Q: The target is a Tubby C-terminal domain-containing protein from Bacillaceae, and the binder is an antibody Fv.

Target: MTSYTYQLPFYRGRLKPIEIFDDQQQKLGSFQRYYRNTIQKIIDRVMGYDFALNVRSLDADHQLICELMEEMHFKSWLRTTWKGYSRNLGDFTLHDKSKIKTHPRMEVHTSVGDTYLIQKDFADRRVWFKDKDGRTLAEVTYDKIMPPQTINIHLHSSELQVYEAAVLYYILSMKY

Starting design: VH: EVKLQESGGGLVQPGGSLKLSCATSGFTVSEYMMYWVRQTPEKRLEWVAYITKFTKETYYPDTVKGRFTISRDNAKNTLYLQMSRLKSEDTAMYYCARTALAGSIGYWGQGTTVTVSS VL: DIVLTQSPSSLSASLGDTITITCHASQNINTYISWYQQKPGNIPKLLIYKSSRLNTGVPSRFSGSGSGTGFTLTISSLQPEDIATYYCQQYQSYPYTFGGGTKLEIK

In silico complex, binder last:
């Protein structure tokens, strides 16, 4: 098990990178929101930073490791799907499968057929990342209910890296 | 049905410039990580350029940084490599490539030869 | 830059043999390594990604292993069509780098 931390700021619209540290307090990288183009940025600002949620993560040498872009469905206005890529997972999709707002459920589907479930129960201070067989891959804990928070990521498996777990949890935390 | 076809190679003098093109079909060029890889006459493989799909970040090794520029034209479904200040060491077969699995190169074009000679 | 050192640089073996090719990384690259086969006159072909996962259509006599800095490609029951140069490639960090290649010949 390997543990990592970052500080989640109060301000939802922050575009500055959020730094990720290991248990020796060494900077491993960062993650940040981004926009497809200037038009998307303007619309997002007008809508209180609730129009688009794209996130990317970088290593300590500023090399892009993972990126997710929210898909927009004009006909349905559904905001439940992201397209993603990471060096570890390759191409993948993230789907919001939550039936109840208090019990978020998101699924990652890779192009090679792997499936990961991200889940949280009401009032639980833990978010779980599991494979299709229920095996725990990672868990996320935090010190407070509201930002600013210290977020801890505990990796139980090499199937996920902190660069993916951080951006996936960030998306879940911004939606729920 | 994924196809990549390079063009634009040829003989050029040191200090010259070339622009390589890679016509793609069977996929949308903006939806995948794209690469340029070269194979020297000594059969060594060298990665020379990389462009990310969403954030459009570009990466180059020091041997070509500042001289080579990767780009793509989504309307034409085409990847480009602009090469300038060419050196004899740049003589190689240049392949256009697309990811398939993780960071691995799953699809290669047939290559276009660049020869830098005085 | 992460240097990949392949050994041997060339190898001669008999049909039916099991052979191994090694790739040593100058830094920890976890499992972010691929293996490519380039037959004479052809373009490279992806065999293995993420250290041990076979690409679609690759015969099961090919296998890969290793993590950290030491990696192997194993070919069992060597066939005539396996005459090729084999390359390892890391994708842990940019710039991505290749090994020097291993030329395989059949006795």

Where do they meet?

A: On several target strands and their neighboring loops. All structures and binding outcomes here are predictions, with no measurements behind them. Numbering is sequential along each chain. Binder residues are marked heavy or light; the rest belong to the target.

Q: The first mutant has heavy F54→L and T55→I in CDR-H2. The phenylalanine lies against Y34, E67, M69, K83 and G84, and the threonine hydrogen-bonds to E67. What happens?

A: It is predicted to bind far worse, so the start remains the working design. No reliable binding arrangement emerges. Losing the ring, the hydroxyl or both may be responsible.

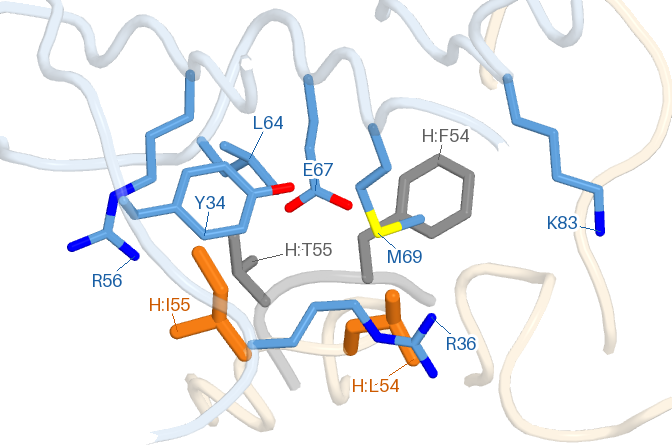
Heavy F54→L and T55→I near target Y34, E67 and M69, with old side chains gray, new ones orange and target residues blue. Each close-up shows one of several predicted models, with close polar atoms joined by dashes; the text counts only contacts that most of the models share.

Q: What about light Y32→F with Q92→N? The CDR-L1 tyrosine touches R87 and N88 and hydrogen-bonds to Q161; the CDR-L3 glutamine's backbone bonds to R87.

A: Predicted affinity increases, and both substitutions are kept. The ring contacts and backbone bond survive, so the lost hydroxyl bond to Q161 seems dispensable. The contacts don't explain the gain itself.

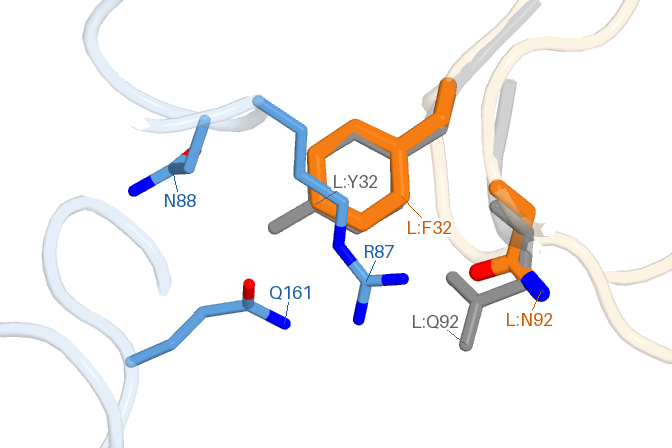
Light Y32→F and Q92→N beside target R87, N88 and Q161.

Q: Heavy E31 in CDR-H1 forms a salt bridge with K83, and heavy T52 rests against L64. How do heavy E31→R and T52→P fare?

A: The pair is computed to be strongly unfavorable and is dropped. Arginine pairs with E71 and proline still meets L64, but heavy E57 loses its salt bridge to R56, and heavy Y59 its hydrogen bond to L64. Proline may distort CDR-H2, though the charge reversal could also contribute.

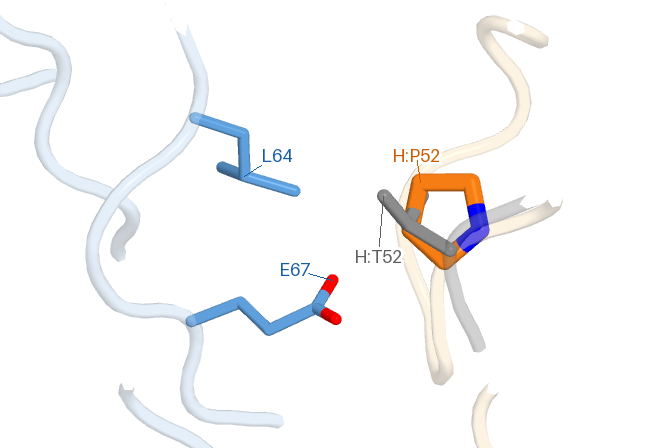
Heavy T52→P beside target L64 and E67.

Q: And heavy F54→Y with light F32→W? The first ring contacts E67, M69, K83 and G84, the second R87, N88 and Q161.

A: Predicted affinity decreases sharply, so both phenylalanines stay. The new rings keep those neighbors, with tyrosine adding Y34 and tryptophan I65. The contacts don't account for the loss; extra bulk or a buried hydroxyl may be costly.

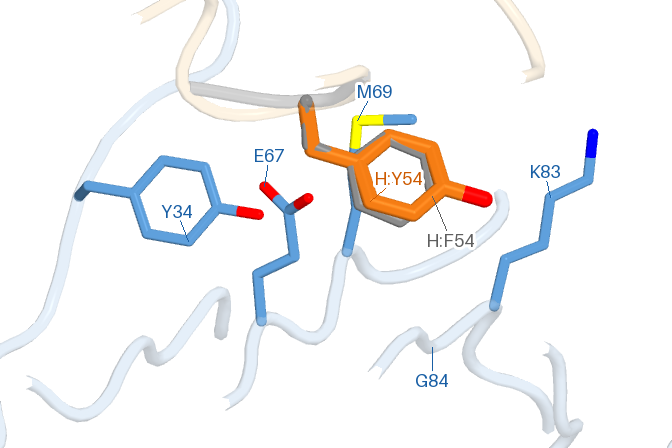
Heavy F54→Y among target Y34, E67, M69 and K83.

Q: Heavy F54 also bonds to E67 through its backbone, while heavy Y59 bonds to the backbone of L64. What of heavy F54→P with Y59→S?

A: This mutant is predicted to bind much worse and is set aside. Its placement on the target is uncertain. Proline lacks both an aromatic ring and a backbone NH, and serine may be too short to reach L64.

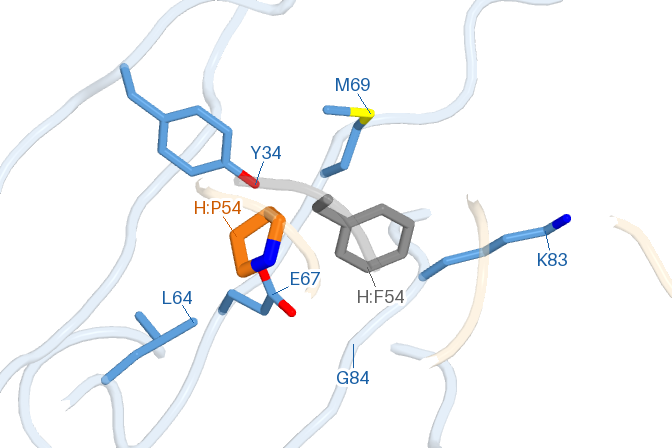
Heavy F54→P, overlaid on the earlier design's pose, near target E67, M69 and K83.

Q: Suppose heavy Y59→L comes with light F32→N, changing that partner of L64 and the ring against R87, N88 and Q161?

A: Predicted affinity decreases greatly, and neither is kept. Leucine finds no lasting contact, asparagine only grazes the ring's neighbors, and heavy F54 and T55 lose hydrogen bonds to E67. Removing two aromatics probably loosens the fit.

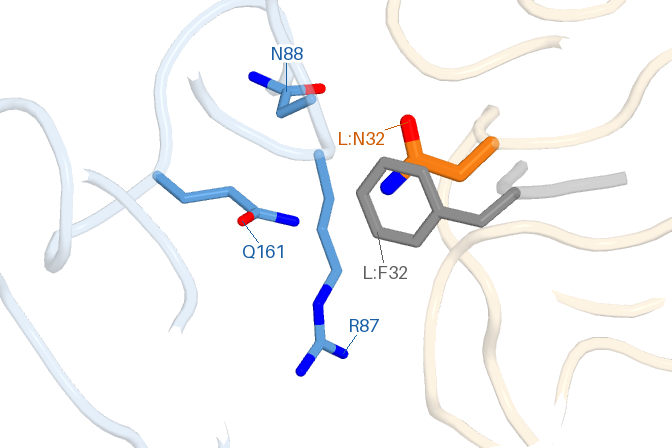
Light F32→N near target R87, N88 and Q161.

Q: What do heavy T52→N and F54→H do, where threonine touches L64 and phenylalanine spans E67, M69, K83 and G84?

A: They are computed to be unfavorable, and the working design stands. Asparagine only brushes L64 and E67, histidine retains just M69, and hydrogen bonds to E67 and L64 vanish. These more polar side chains may suit the partly hydrophobic patch poorly.

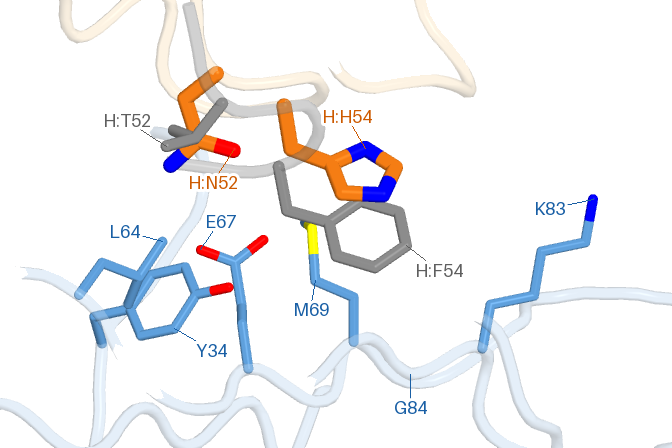
Heavy T52→N and F54→H near target L64, E67 and M69.

Q: Heavy L101 in CDR-H3 leans on V112. What follows from heavy L101→P?

A: Predicted affinity is about the same, so leucine stays. Proline hardly reaches V112, but heavy Y32 now meets D91 and heavy G103 makes a backbone hydrogen bond with R87, perhaps compensating.

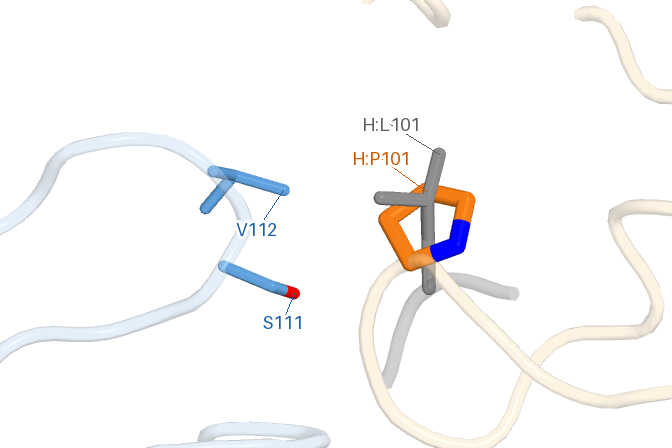
Heavy L101→P beside target S111 and V112.

Q: And heavy M33→N, in CDR-H1, where methionine lies against Y85?

A: The mutant is predicted to bind better and becomes the working design. Asparagine still touches Y85, so the contacts offer no clear reason. A shorter, polar side chain may be easier to accommodate there.

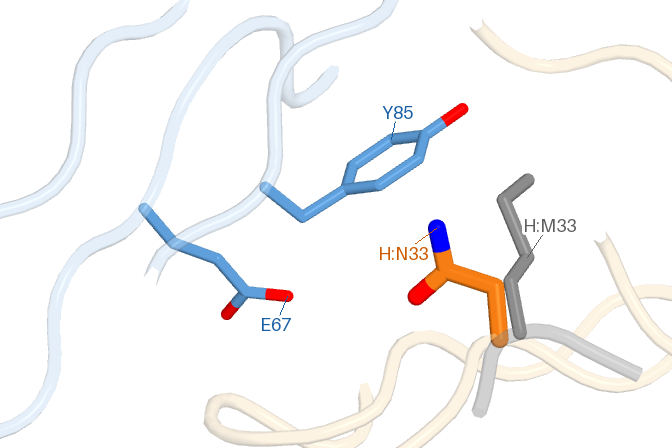
Heavy M33→N near target E67 and Y85.

Q: How about heavy G103→F with light N30→Q? The CDR-H3 glycine's backbone bonds to Y85, and the CDR-L1 asparagine just grazes Q161.

A: Together they are computed to be favorable, and both carry forward. Phenylalanine settles against Y85 and R87, glutamine hydrogen-bonds to Q161, and heavy F54 and A102 gain contact with Y85 and G90, respectively. Added ring surface and longer reach could each help, but their effects can't be separated.

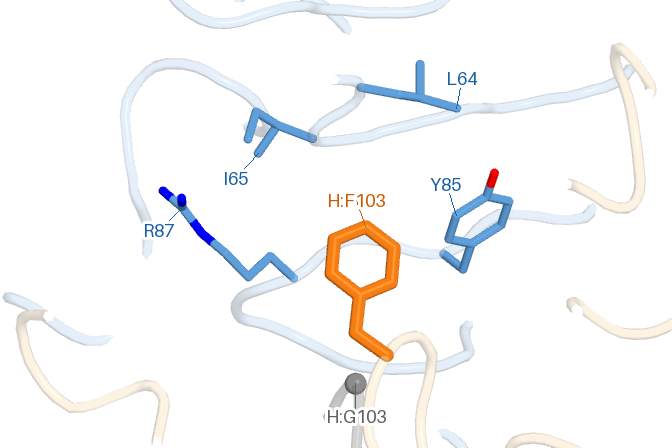
Heavy G103→F among target L64, I65, Y85 and R87.

Q: Heavy K53 in CDR-H2 lies along Y85 and forms a salt bridge with D91. What does heavy K53→A do?

A: Predicted binding hardly changes, and lysine is retained. Alanine loses the bridge and only skims E67 and Y85, while heavy F54 and T55 regain backbone bonds to E67, possibly offsetting the loss.

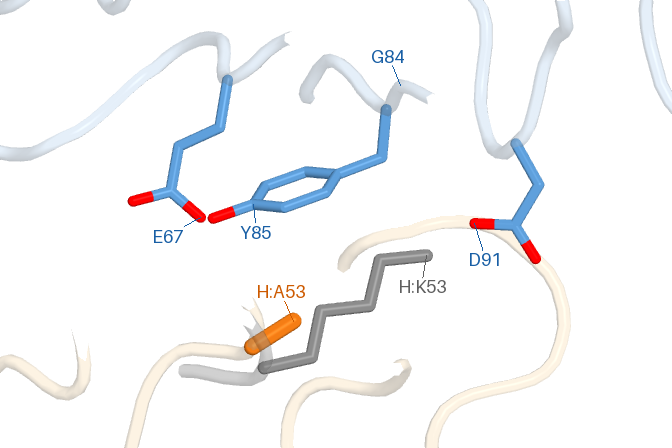
Heavy K53→A near target E67, Y85 and D91.

Q: Heavy E31 now only brushes K83, and heavy T52 still meets L64. What about heavy E31→D with T52→S?

A: The pair is computed to be roughly neutral and isn't adopted. Aspartate stays marginal, serine lightly touches L64, E67 and Y85, and light R53 gains a salt bridge to D114. Both substitutions largely preserve the chemistry, which may explain the tolerance.

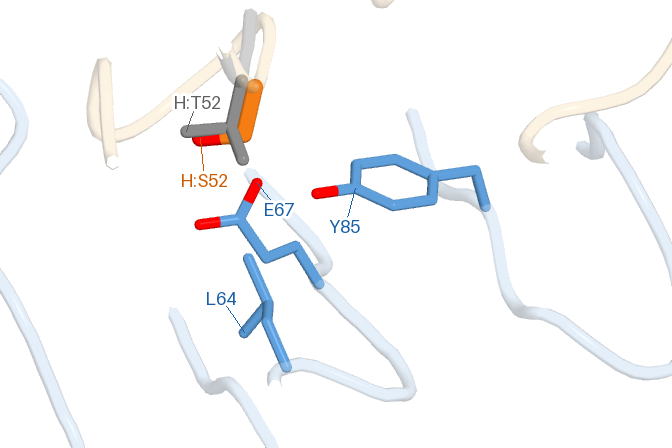
Heavy T52→S near target L64, E67 and Y85.

Q: What if heavy E31→D, beside K83, comes with light Y94→F? That CDR-L3 tyrosine rests on Q63 and bonds to it through the backbone.

A: It is predicted to bind about equally well, leaving the working design unchanged. Aspartate again grazes K83, and the light R53 bridge to D114 appears. Phenylalanine preserves both Q63 interactions, suggesting the hydroxyl adds little.

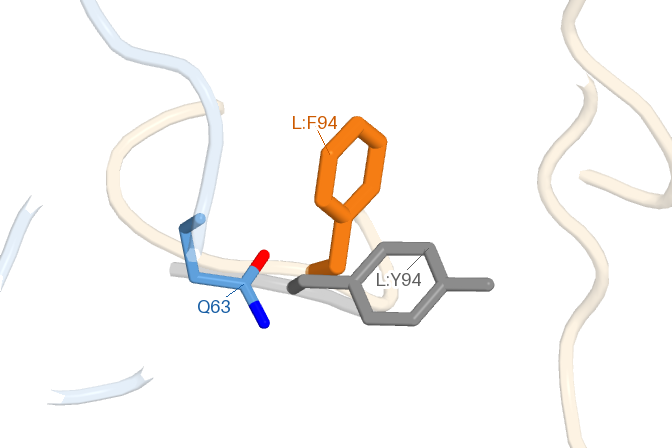
Light Y94→F beside target Q63.

Q: And heavy E31→D with L101→P? The glutamate skims K83, and the leucine now sits loosely by G90, D91, S111 and V112.

A: Predicted affinity stays about level, and neither is taken up. Aspartate remains peripheral, proline has no stable partner, and heavy T55 and A102 lose packing against E67 and G90, respectively. Both substituted positions probably contribute little.

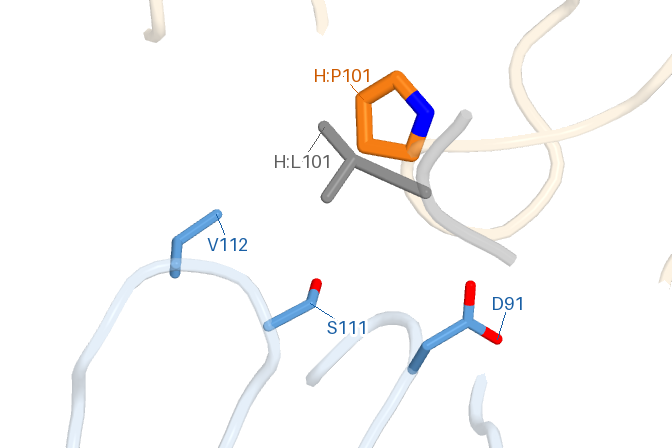
Heavy L101→P near target D91, S111 and V112.

Q: Which design is best overall?

A: The one with heavy M33→N and G103→F plus light N30→Q, Y32→F and Q92→N. It is predicted to bind far better than the start, with a confidently modelled interface.

Its sequence: VH: EVKLQESGGGLVQPGGSLKLSCATSGFTVSEYNMYWVRQTPEKRLEWVAYITKFTKETYYPDTVKGRFTISRDNAKNTLYLQMSRLKSEDTAMYYCARTALAFSIGYWGQGTTVTVSS VL: DIVLTQSPSSLSASLGDTITITCHASQNIQTFISWYQQKPGNIPKLLIYKSSRLNTGVPSRFSGSGSGTGFTLTISSLQPEDIATYYCQQYNSYPYTFGGGTKLEIK

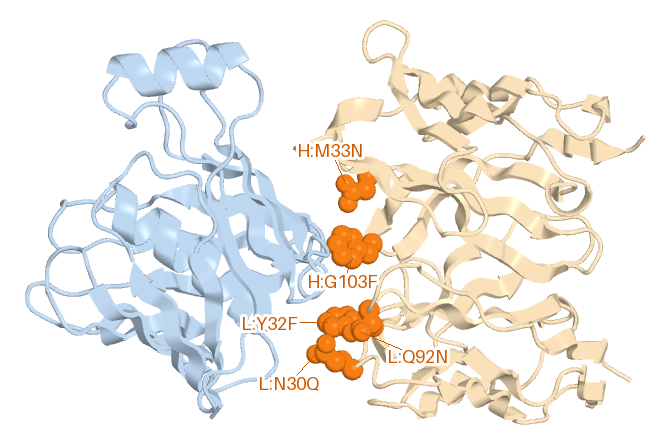
The final complex, with the target pale blue, the binder pale orange and side chains that differ from the start as orange spheres.

Q: What does this target want from a binder?

A: The predictions favor phenylalanines at heavy 54 against E67, M69 and K83, at heavy 103 against Y85 and R87, and at light 32 against R87 and N88. Around them, they favor amides: asparagine at heavy 33 and light 92, and glutamine at light 30 reaching Q161. Heavy T55 and E57 and light K50 supply polar links to E67, R56 and N88, respectively. Only the heavy 33 gain is isolated by a single substitution.

Heavy 53 and 101 appear tolerant. The predictions argue against replacing heavy F54 or Y59, putting tryptophan or asparagine at light 32, or placing proline or asparagine at heavy 52, though each warning rests on paired substitutions.